Engineer: The target is a DUF4911 domain-containing protein from Spirochaetales.

Target sequence: MKVVAVKDITRKDVPIYYRRVFTATAVLEILNEHLTRNIEFIIETKPTGAREVTVNLLELLEYPLVPVLRELRESITAMDKNGALP

Starting binder: NNGGEDDEELDEEEFKKIASYVAKEYLDVMKKQLKSEKSKKNKKRYKRVIKDLKKLKKKGKKLTVREILDLLVKNGIKRKWAILFLKQVKKELQ

Predicted complex (target, then binder):
């Protein structure tokens, strides 16, 4: 299982400036099959300056969630550091 | 003997440590997902799998990989993908 892409990223307007909320499409590859799943992710900046990424799948997935959520958090963190998020 | 599970047999001794690890990690993740879940149907599913994972975690080292595999399949995971997942965890913990 690999996260191939996080695409169609849209930021939601929320009135909390330490919290950024996004919707997106996760593209997964499992045994040469490509799946897409709608996700929501939230990036919170803590008072220490640390950023916490929370990912919610909006659709059921027939693959175990633990590695999927870990790779999604890693990918999103990298995109945030590189300024690739809207 | 083609009556085995999809050519991908899981040896209980090779996966003994994997089963306990997965039960703990999966339980922790399911609890976190339950807190953020908005759908009543998905909340009910998470609560059921959490209950089952707590029972399996209590077995400790007696927990078998077959029990984890059966729970994953019961929870809507494709058997072939559950086996793939367990193999990947084993590789990561080497």
């Amino acid at each position: 299982m690999k996260v191939v892409a996080v695409k169609d990223i849209t930021r939601k307007d929320v009135p909390i400036y330490y919290r950024r909320v996004f919707t997106a499409t996760a593209v997964l590859e499992i045994l040469n099959e490509h799946l897409t799943r709608n996700i929501e992710f939230i990036i919170e900046t803590k008072p220490t300056g640390a950023r916490e990424v929370t990912v919610n799948l909006l659709e059921l997935l027939e693959y175990p969630l633990v590695p999927v959520l870990r790779e999604l958090r890693e990918s999103i963190t990298a995109m945030d550091k590189n300024g690739a998020l809207p | 003997n083609n009556g085995g599970e999809d050519d991908e047999e899981l040896d209980e001794e090779e996966f003994k440590k994997i089963a306990s690890y997965v039960a703990k990690e999966y339980l922790d993740v399911m609890k976190k997902q339950l807190k953020s879940e908005k759908s009543k149907k998905n909340k009910k599913r998470y609560k059921r799998v959490i209950k089952d994972l707590k029972k399996l975690k209590k077995k400790g080292k007696k927990l078998t990989v077959r029990e984890i595999l059966d729970l994953l399949v019961k929870n809507g995971i494709k058997r072939k993908w559950a086996i793939l997942f367990l193999k990947q965890v084993k590789k990561e913990l080497q």

Nothing here is measured in an assay; the structures and every effect on binding are a model's predictions.

True or false: V29W+K80I weakens the binder.

Analyst: True, predicted binding falls sharply. In the starting binder, Val29 in helix 1 rests against the target's Val66, and Lys80 in helix 4 against its Leu31. The variant cannot be placed reliably on the target. Tryptophan may be too bulky for valine's space, but either swap could be responsible. The starting design remains the parent.

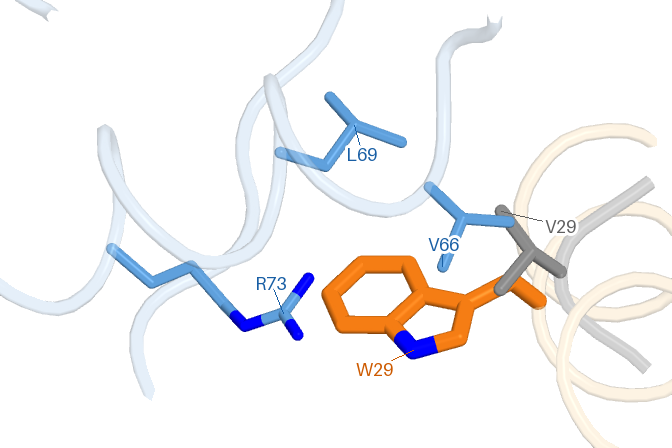
V29W laid onto the parent's pose near target Val66, Leu69 and Arg73, with the old side chain gray, the new one orange and target residues blue. In every panel, a dashed line is a polar contact in that particular model; the text counts only contacts that most of the models share.

Engineer: Quick question: does K80P make it bind better?

Analyst: No, it is predicted to bind far worse. The parent's Lys80 touches target Leu31, while the proline variant has no dependable pose. Proline lacks the backbone NH that helical hydrogen bonding uses, so it may distort helix 4.

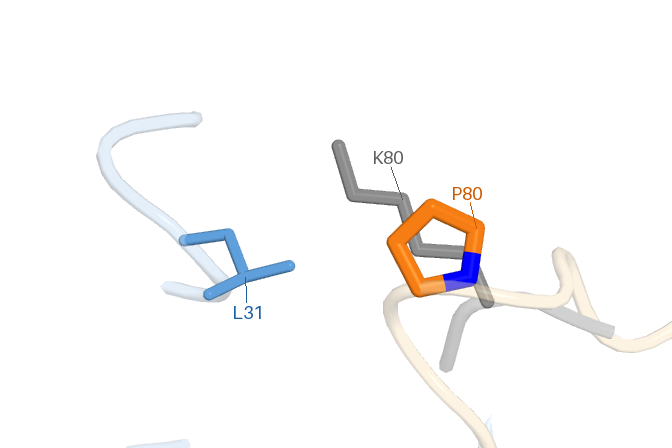
K80P beside target Leu31.

Engineer: I only have budget for variants that improve binding. Does I77R qualify?

Analyst: It doesn't; modelled binding drops steeply. The binder's Ile77 sits in a loop, nestled against target Glu62, Tyr63 and Pro64. With arginine, no convincing complex emerges. Despite the nearby glutamate, this spot seems to suit a compact hydrophobic side chain better than a long charged one.

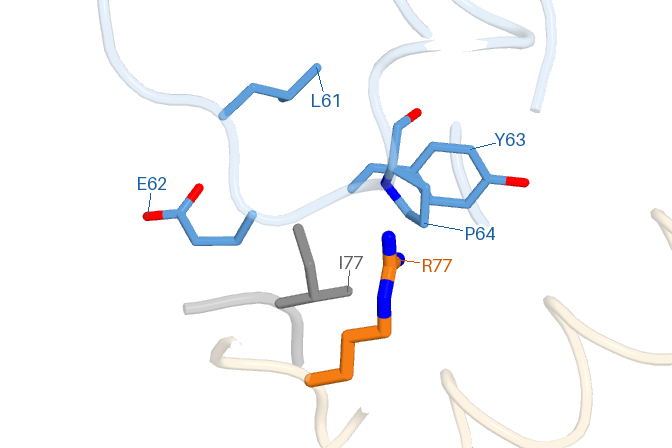
I77R overlaid on the parent's pose, with target Leu61, Glu62, Tyr63 and Pro64.

Engineer: True or false: M30F+L84M makes a weaker binder.

Analyst: True, it is predicted to be much weaker. In binder helix 1, Phe30 meets target Leu65 as methionine does. In helix 4, Met84 keeps leucine's contact with target Leu31 and also reaches Tyr63. Those contacts don't explain the drop, and the swaps' effects can't be separated.

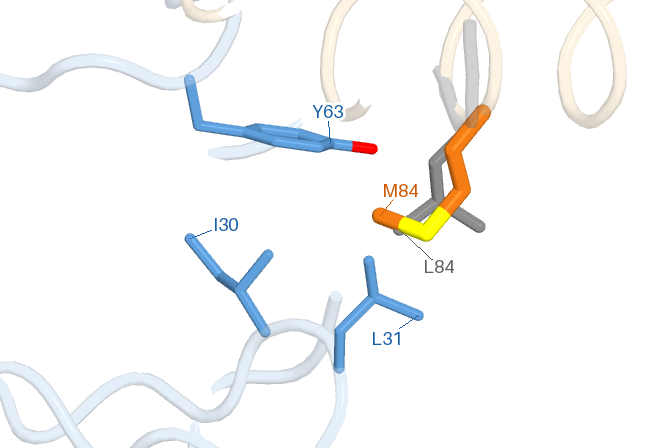
L84M among target Ile30, Leu31 and Tyr63.

Engineer: Does F85Y improve binding?

Analyst: Yes, predicted binding goes up, and this variant becomes the parent. Phe85 in binder helix 4 lies against target Tyr63, Pro64 and Pro67. Tyrosine stays against the prolines, whose rings are good partners for an aromatic face, but leaves Tyr63. Its hydroxyl shows no hydrogen bond to the target, so the reason for the gain is unclear.

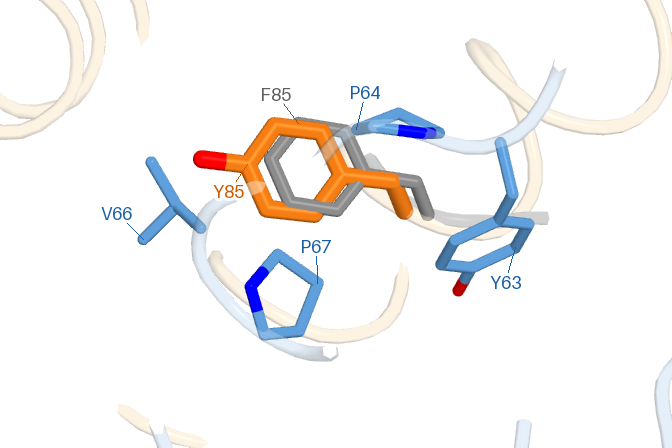
F85Y with target Tyr63, Pro64, Val66 and Pro67.

Engineer: Does S36A+W81D earn a place in my budget?

Analyst: It doesn't; computed binding is far weaker, with no trustworthy pose. The parent's Ser36 in helix 1 hydrogen-bonds to target Asn56, and its Trp81 in helix 4 spans target Ile30, Leu35, Glu62 and Tyr63. Alanine removes a hydroxyl, while aspartate brings a small negative group to a largely hydrophobic patch beside a glutamate. Both could hurt.

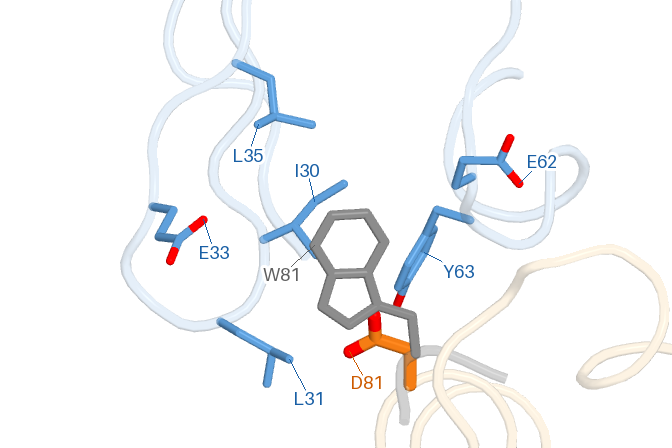
W81D facing target Ile30, Leu35, Glu62 and Tyr63.

Engineer: True or false: D11S+K78D weakens binding.

Analyst: False; predicted binding barely shifts, so the parent stays. Both positions are in binder loops, and 11 has no lasting target contact either way. Asp78 gives up lysine's packing against target Glu62 but keeps the backbone-to-backbone hydrogen bond, which may be why the charge reversal is tolerated. The binder's Lys80 also slips off target Leu31.

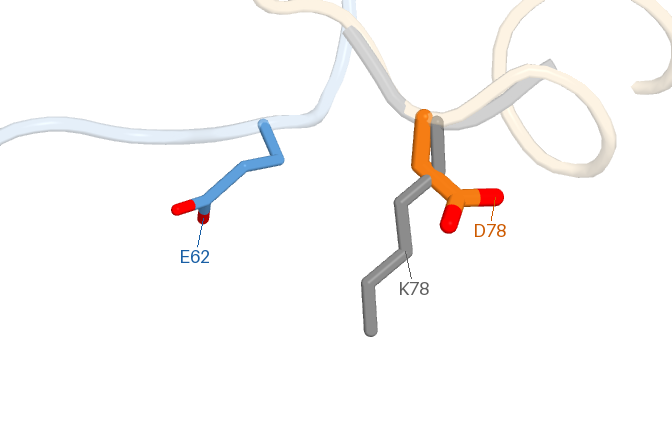
K78D next to target Glu62.

Engineer: Does K38R+R45N bind any better?

Analyst: No, modelled binding stays about the same, and neither swap is kept. In a binder loop, Lys38 only grazes target Glu40. Arginine forms a salt bridge there but also approaches the target's positive Lys12, so attraction and repulsion may cancel. In binder helix 2, Asn45 loses arginine's faint contact with target Leu60.

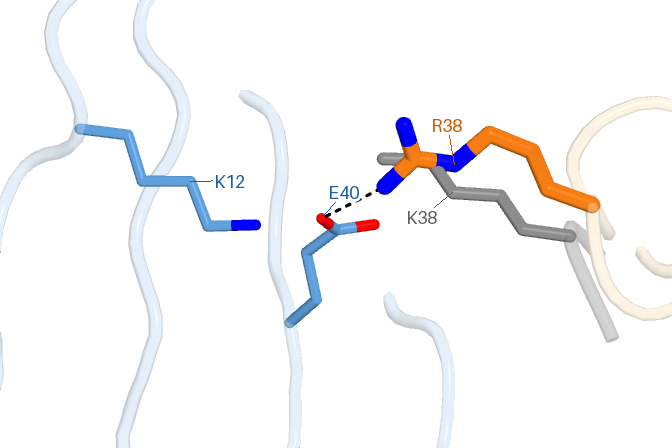
K38R with target Lys12 and Glu40.

Engineer: I can only pay for improvements. Does E25W+G76F qualify?

Analyst: It doesn't; predicted binding falls a long way, and the pose becomes uncertain. The parent's Glu25 in helix 1 leans on target Val66, while its loop residue Gly76 brushes target Glu62. Both swaps add bulk, and losing glycine may restrict the loop's shape, but this pair can't show which matters.

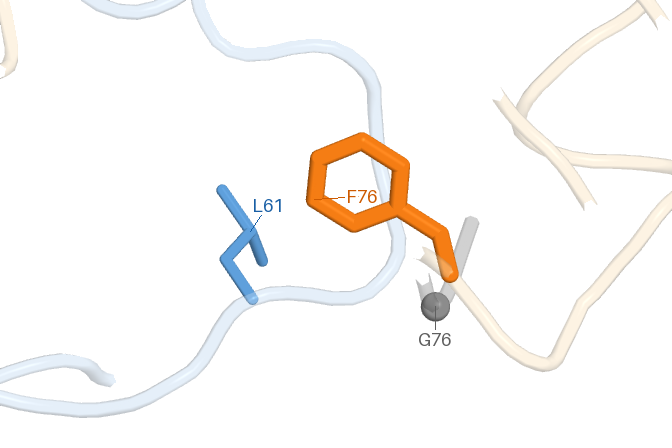
G76F laid onto the parent's pose near target Leu61.

Engineer: True or false: N42W+K57A makes the binder weaker.

Analyst: False, it is predicted to be far stronger. Both swaps are in binder helix 2. Asn42 has no stable target contact, whereas Trp42 lies against target Leu57, Glu59 and Leu60 and hydrogen-bonds to the Leu57 backbone. Its indole offers a broad hydrophobic face and an NH donor together. Binder position 57 has no steady contact before or after, so tryptophan is the likelier cause, though it isn't isolated here.

Elsewhere, the binder's Arg45 settles against target Leu60, its Gln33 loses a hydrogen bond to target Asn56, and its Tyr46 leaves target Leu65. Both swaps join F85Y in the parent.

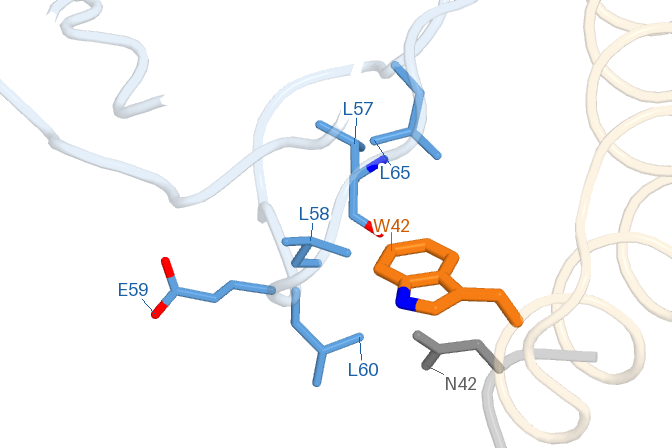
N42W alongside target Leu57, Leu58, Glu59, Leu60 and Leu65.

Engineer: Quick question: does W42L help?

Analyst: No, it is predicted to bind worse. The binder's Leu42 touches target Leu58, Glu59 and Leu60, but loses tryptophan's packing and hydrogen bond at Leu57. Binder Glu25 also loses its salt bridge to target Arg70. New contacts from binder Tyr26, Ser36 and Lys41 to target Pro64, Asn56 and Leu60, respectively, don't compensate. This suggests that tryptophan's size or donor matters beyond simple hydrophobicity.

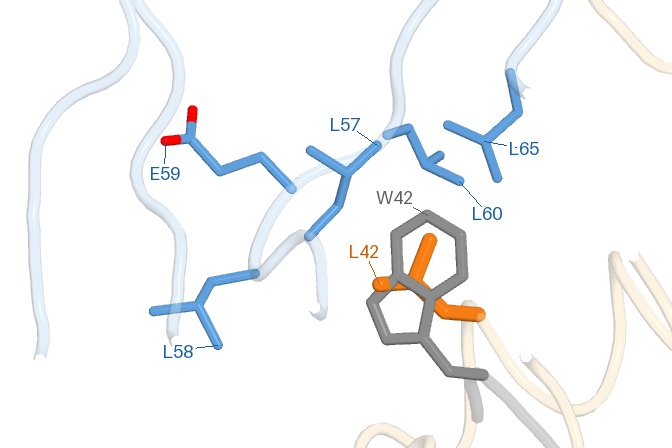
W42L with target Leu57, Leu58, Glu59 and Leu60.

Engineer: Is Y26E+W81Y worth my budget?

Analyst: It isn't; computed binding drops sharply. In binder helix 1, Glu26 still touches target Val66 but lacks tyrosine's hydrogen bond to the Leu65 backbone. Binder Tyr81 keeps target Ile30 and Tyr63 and adds Leu31, but no longer reaches Leu35 or Glu62. The binder's Trp42 also loses its hydrogen bond, although its Lys78 gains a salt bridge to target Glu62. Either swap may contribute.

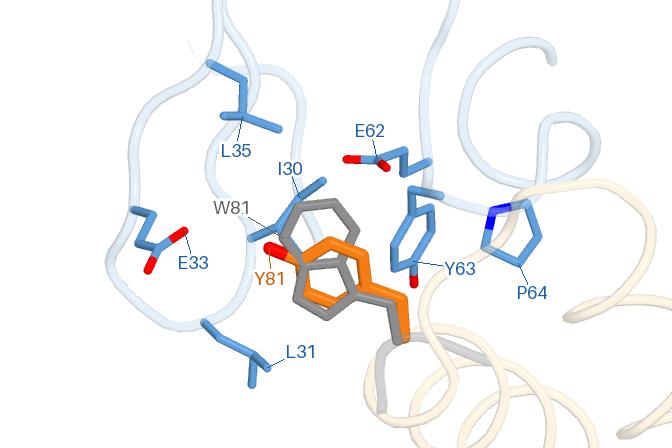
W81Y among target Ile30, Leu31, Leu35, Glu62 and Tyr63.

Engineer: True or false: W42L+W81Y weakens the binder.

Analyst: True, modelled binding is weaker. Binder Leu42 touches target Leu58 and Leu60 without the hydrogen bond, and Tyr81 again trades target Leu35 and Glu62 for Leu31. The binder's Tyr26, Ser36 and Lys38 pick up contacts, apparently not enough. Since W42L is unfavorable alone, this says little about W81Y itself.

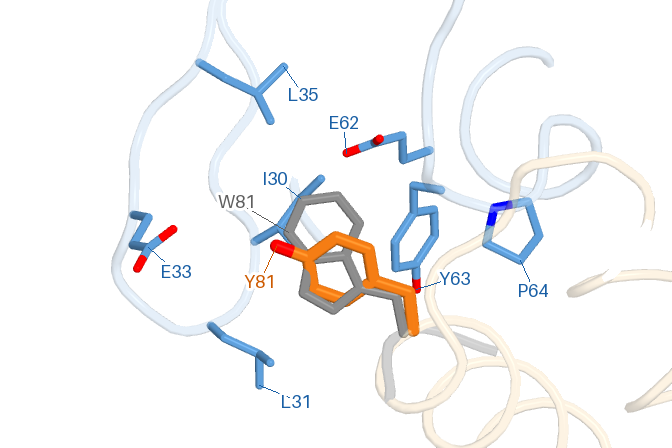
W81Y near target Ile30, Leu31, Leu35 and Tyr63.

Engineer: Does M30I+W81Y bind the target better?

Analyst: No, predicted binding goes down. The binder's new Ile30 hardly reaches target Leu65, which the longer methionine rests against. Binder Tyr81 meets the target's own Ile30, Leu31 and Tyr63, again missing Leu35 and Glu62. The binder's Trp42 loses its hydrogen bond, while its Tyr26 and Lys78 gain contacts. Poorer packing at either swapped position could be the cause.

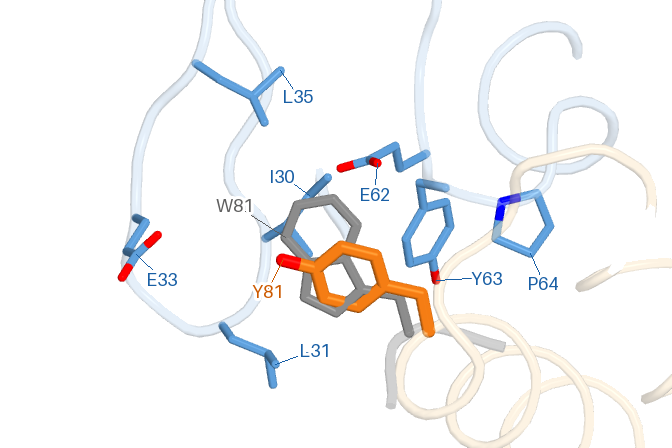
W81Y with target Ile30, Leu31, Leu35, Glu62 and Tyr63.

Engineer: My budget still covers only gains. Does L84A qualify?

Analyst: It doesn't; predicted binding is flat, and the parent keeps leucine. Trimming this helix 4 side chain leaves only a glancing contact with target Leu31, so that packing appears to contribute little.

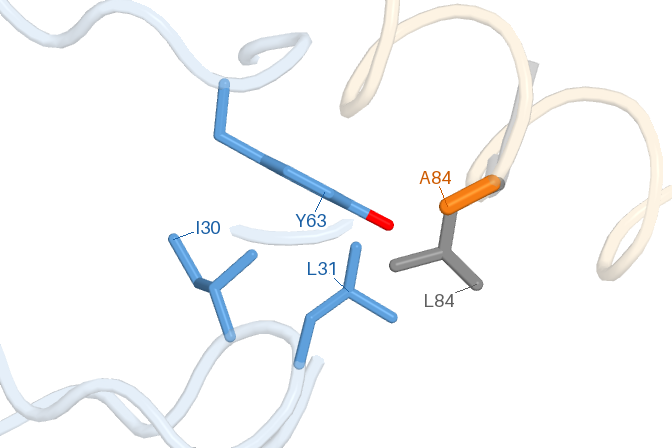
L84A beside target Ile30, Leu31 and Tyr63.

Engineer: True or false: S36A+W42L makes a weaker binder.

Analyst: True, far weaker in the prediction. Binder Leu42 touches target Leu58 and Leu60, giving up tryptophan's hold on Leu57 and Glu59. In this parent, Ser36 only skims target Thr54 and Asn56, and alanine still skims Asn56. However, the earlier Leu42 variants gain a backbone hydrogen bond between binder Ser36 and target Asn56, and this one doesn't. Serine may matter more once tryptophan is gone.

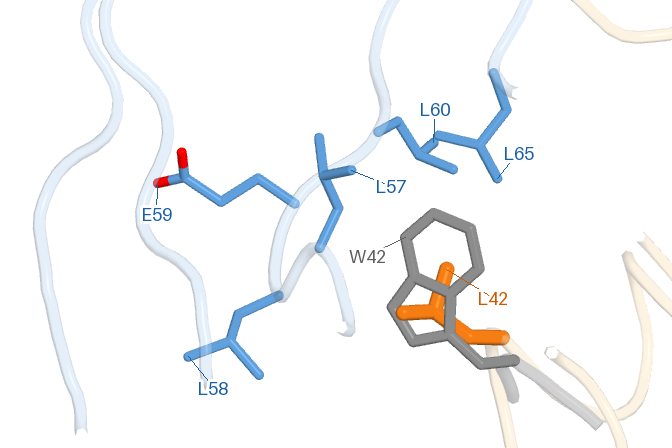
W42L near target Leu57, Leu58, Glu59 and Leu60.

Engineer: Does E13K+W42L improve binding?

Analyst: No, it is expected to bind worse. Position 13 in binder helix 1 has no persistent target contact with either charge. Binder Leu42 covers target Leu57 through Leu60 this time, yet still cannot donate tryptophan's hydrogen bond. Touching the same residues is apparently no substitute for the indole.

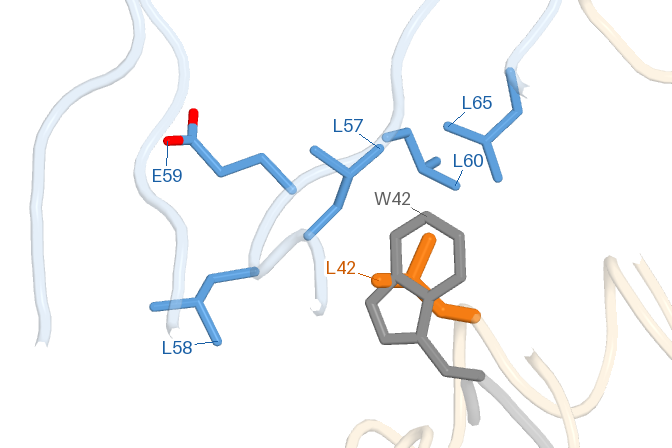
W42L alongside target Leu57 through Leu60, and Leu65.

Engineer: Does R45H+W81Y make the budget?

Analyst: It doesn't; modelled binding declines. The parent's Arg45 lies against target Leu60, whereas histidine only brushes target Leu65. Binder Tyr81 once more exchanges target Leu35 and Glu62 for Leu31, while Lys78 gains a salt bridge to target Glu62. The recurring pattern suggests that tyrosine covers this patch less well, but it always comes with another swap.

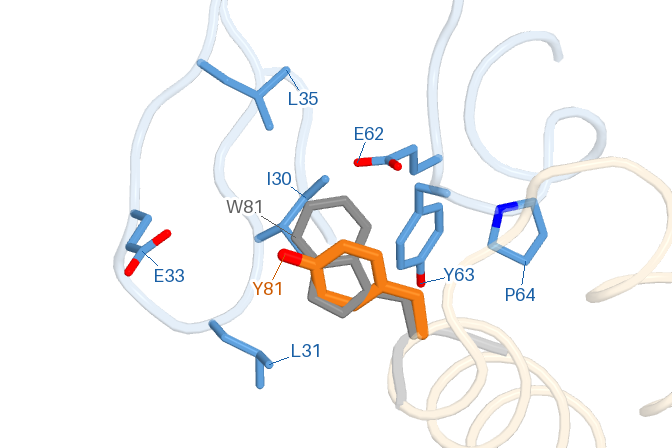
W81Y facing target Ile30, Leu31, Leu35, Glu62 and Tyr63.

Engineer: True or false: E25W on its own weakens binding.

Analyst: True, predicted binding is much weaker. The binder's Glu25 both rests on target Val66 and forms a salt bridge with Arg70. Tryptophan keeps only the packing. Binder Tyr26 and Tyr46 gain contacts with target Pro64 and Leu65, respectively, but the lost charge pairing seems to matter more.

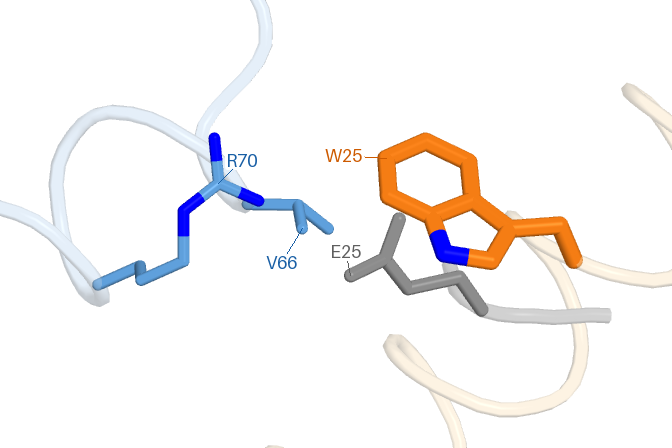
E25W with target Val66 and Arg70.

Engineer: Which design comes out best overall?

Analyst: The one carrying N42W+K57A+F85Y, predicted to bind far better than the start, with a confidently modelled interface.

Final sequence: NNGGEDDEELDEEEFKKIASYVAKEYLDVMKKQLKSEKSKKWKKRYKRVIKDLKKLAKKGKKLTVREILDLLVKNGIKRKWAILYLKQVKKELQ

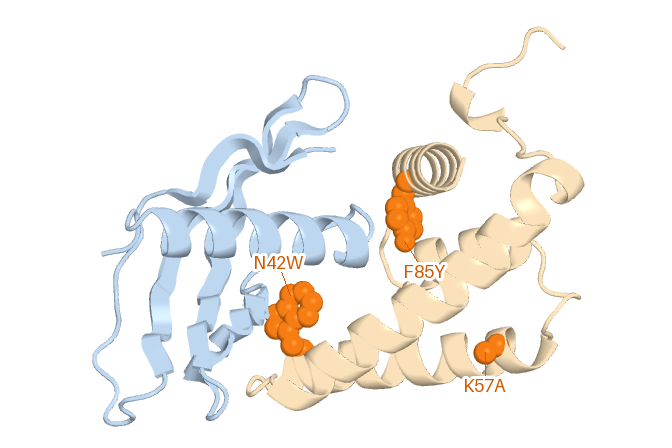
The whole final complex, with the target pale blue, the binder pale orange and side chains that differ from the start as orange spheres.

Engineer: So what does this target want from a binder?

Analyst: The predictions favor hydrophobic and aromatic cover along the target's Leu57 to Pro67 stretch, secured by hydrogen bonds to its backbone. On the binder, that means tryptophan at 42 for packing and a donor to target Leu57, a compact hydrophobe like Ile77 against target Tyr63 and Pro64, and tyrosine at 85 against the prolines. They also favor an acidic residue at binder position 25, opposite target Arg70.

On evidence from paired swaps only, they favor keeping the binder's broad Trp81 over target Ile30 and Leu35, its Tyr26 bonded to the backbone of target Leu65, and its Val29 and Met30 against target Val66 and Leu65. The side chains at binder positions 78 and 84 look less essential, tolerating aspartate and alanine respectively.

The clearest things to avoid in the binder are proline at 80 in helix 4, arginine at 77, leucine in place of Trp42, and trading Glu25's charge for bulk. Tryptophan looks useful where it adds packing and a hydrogen bond at an idle position, and costly where it replaces a salt bridge.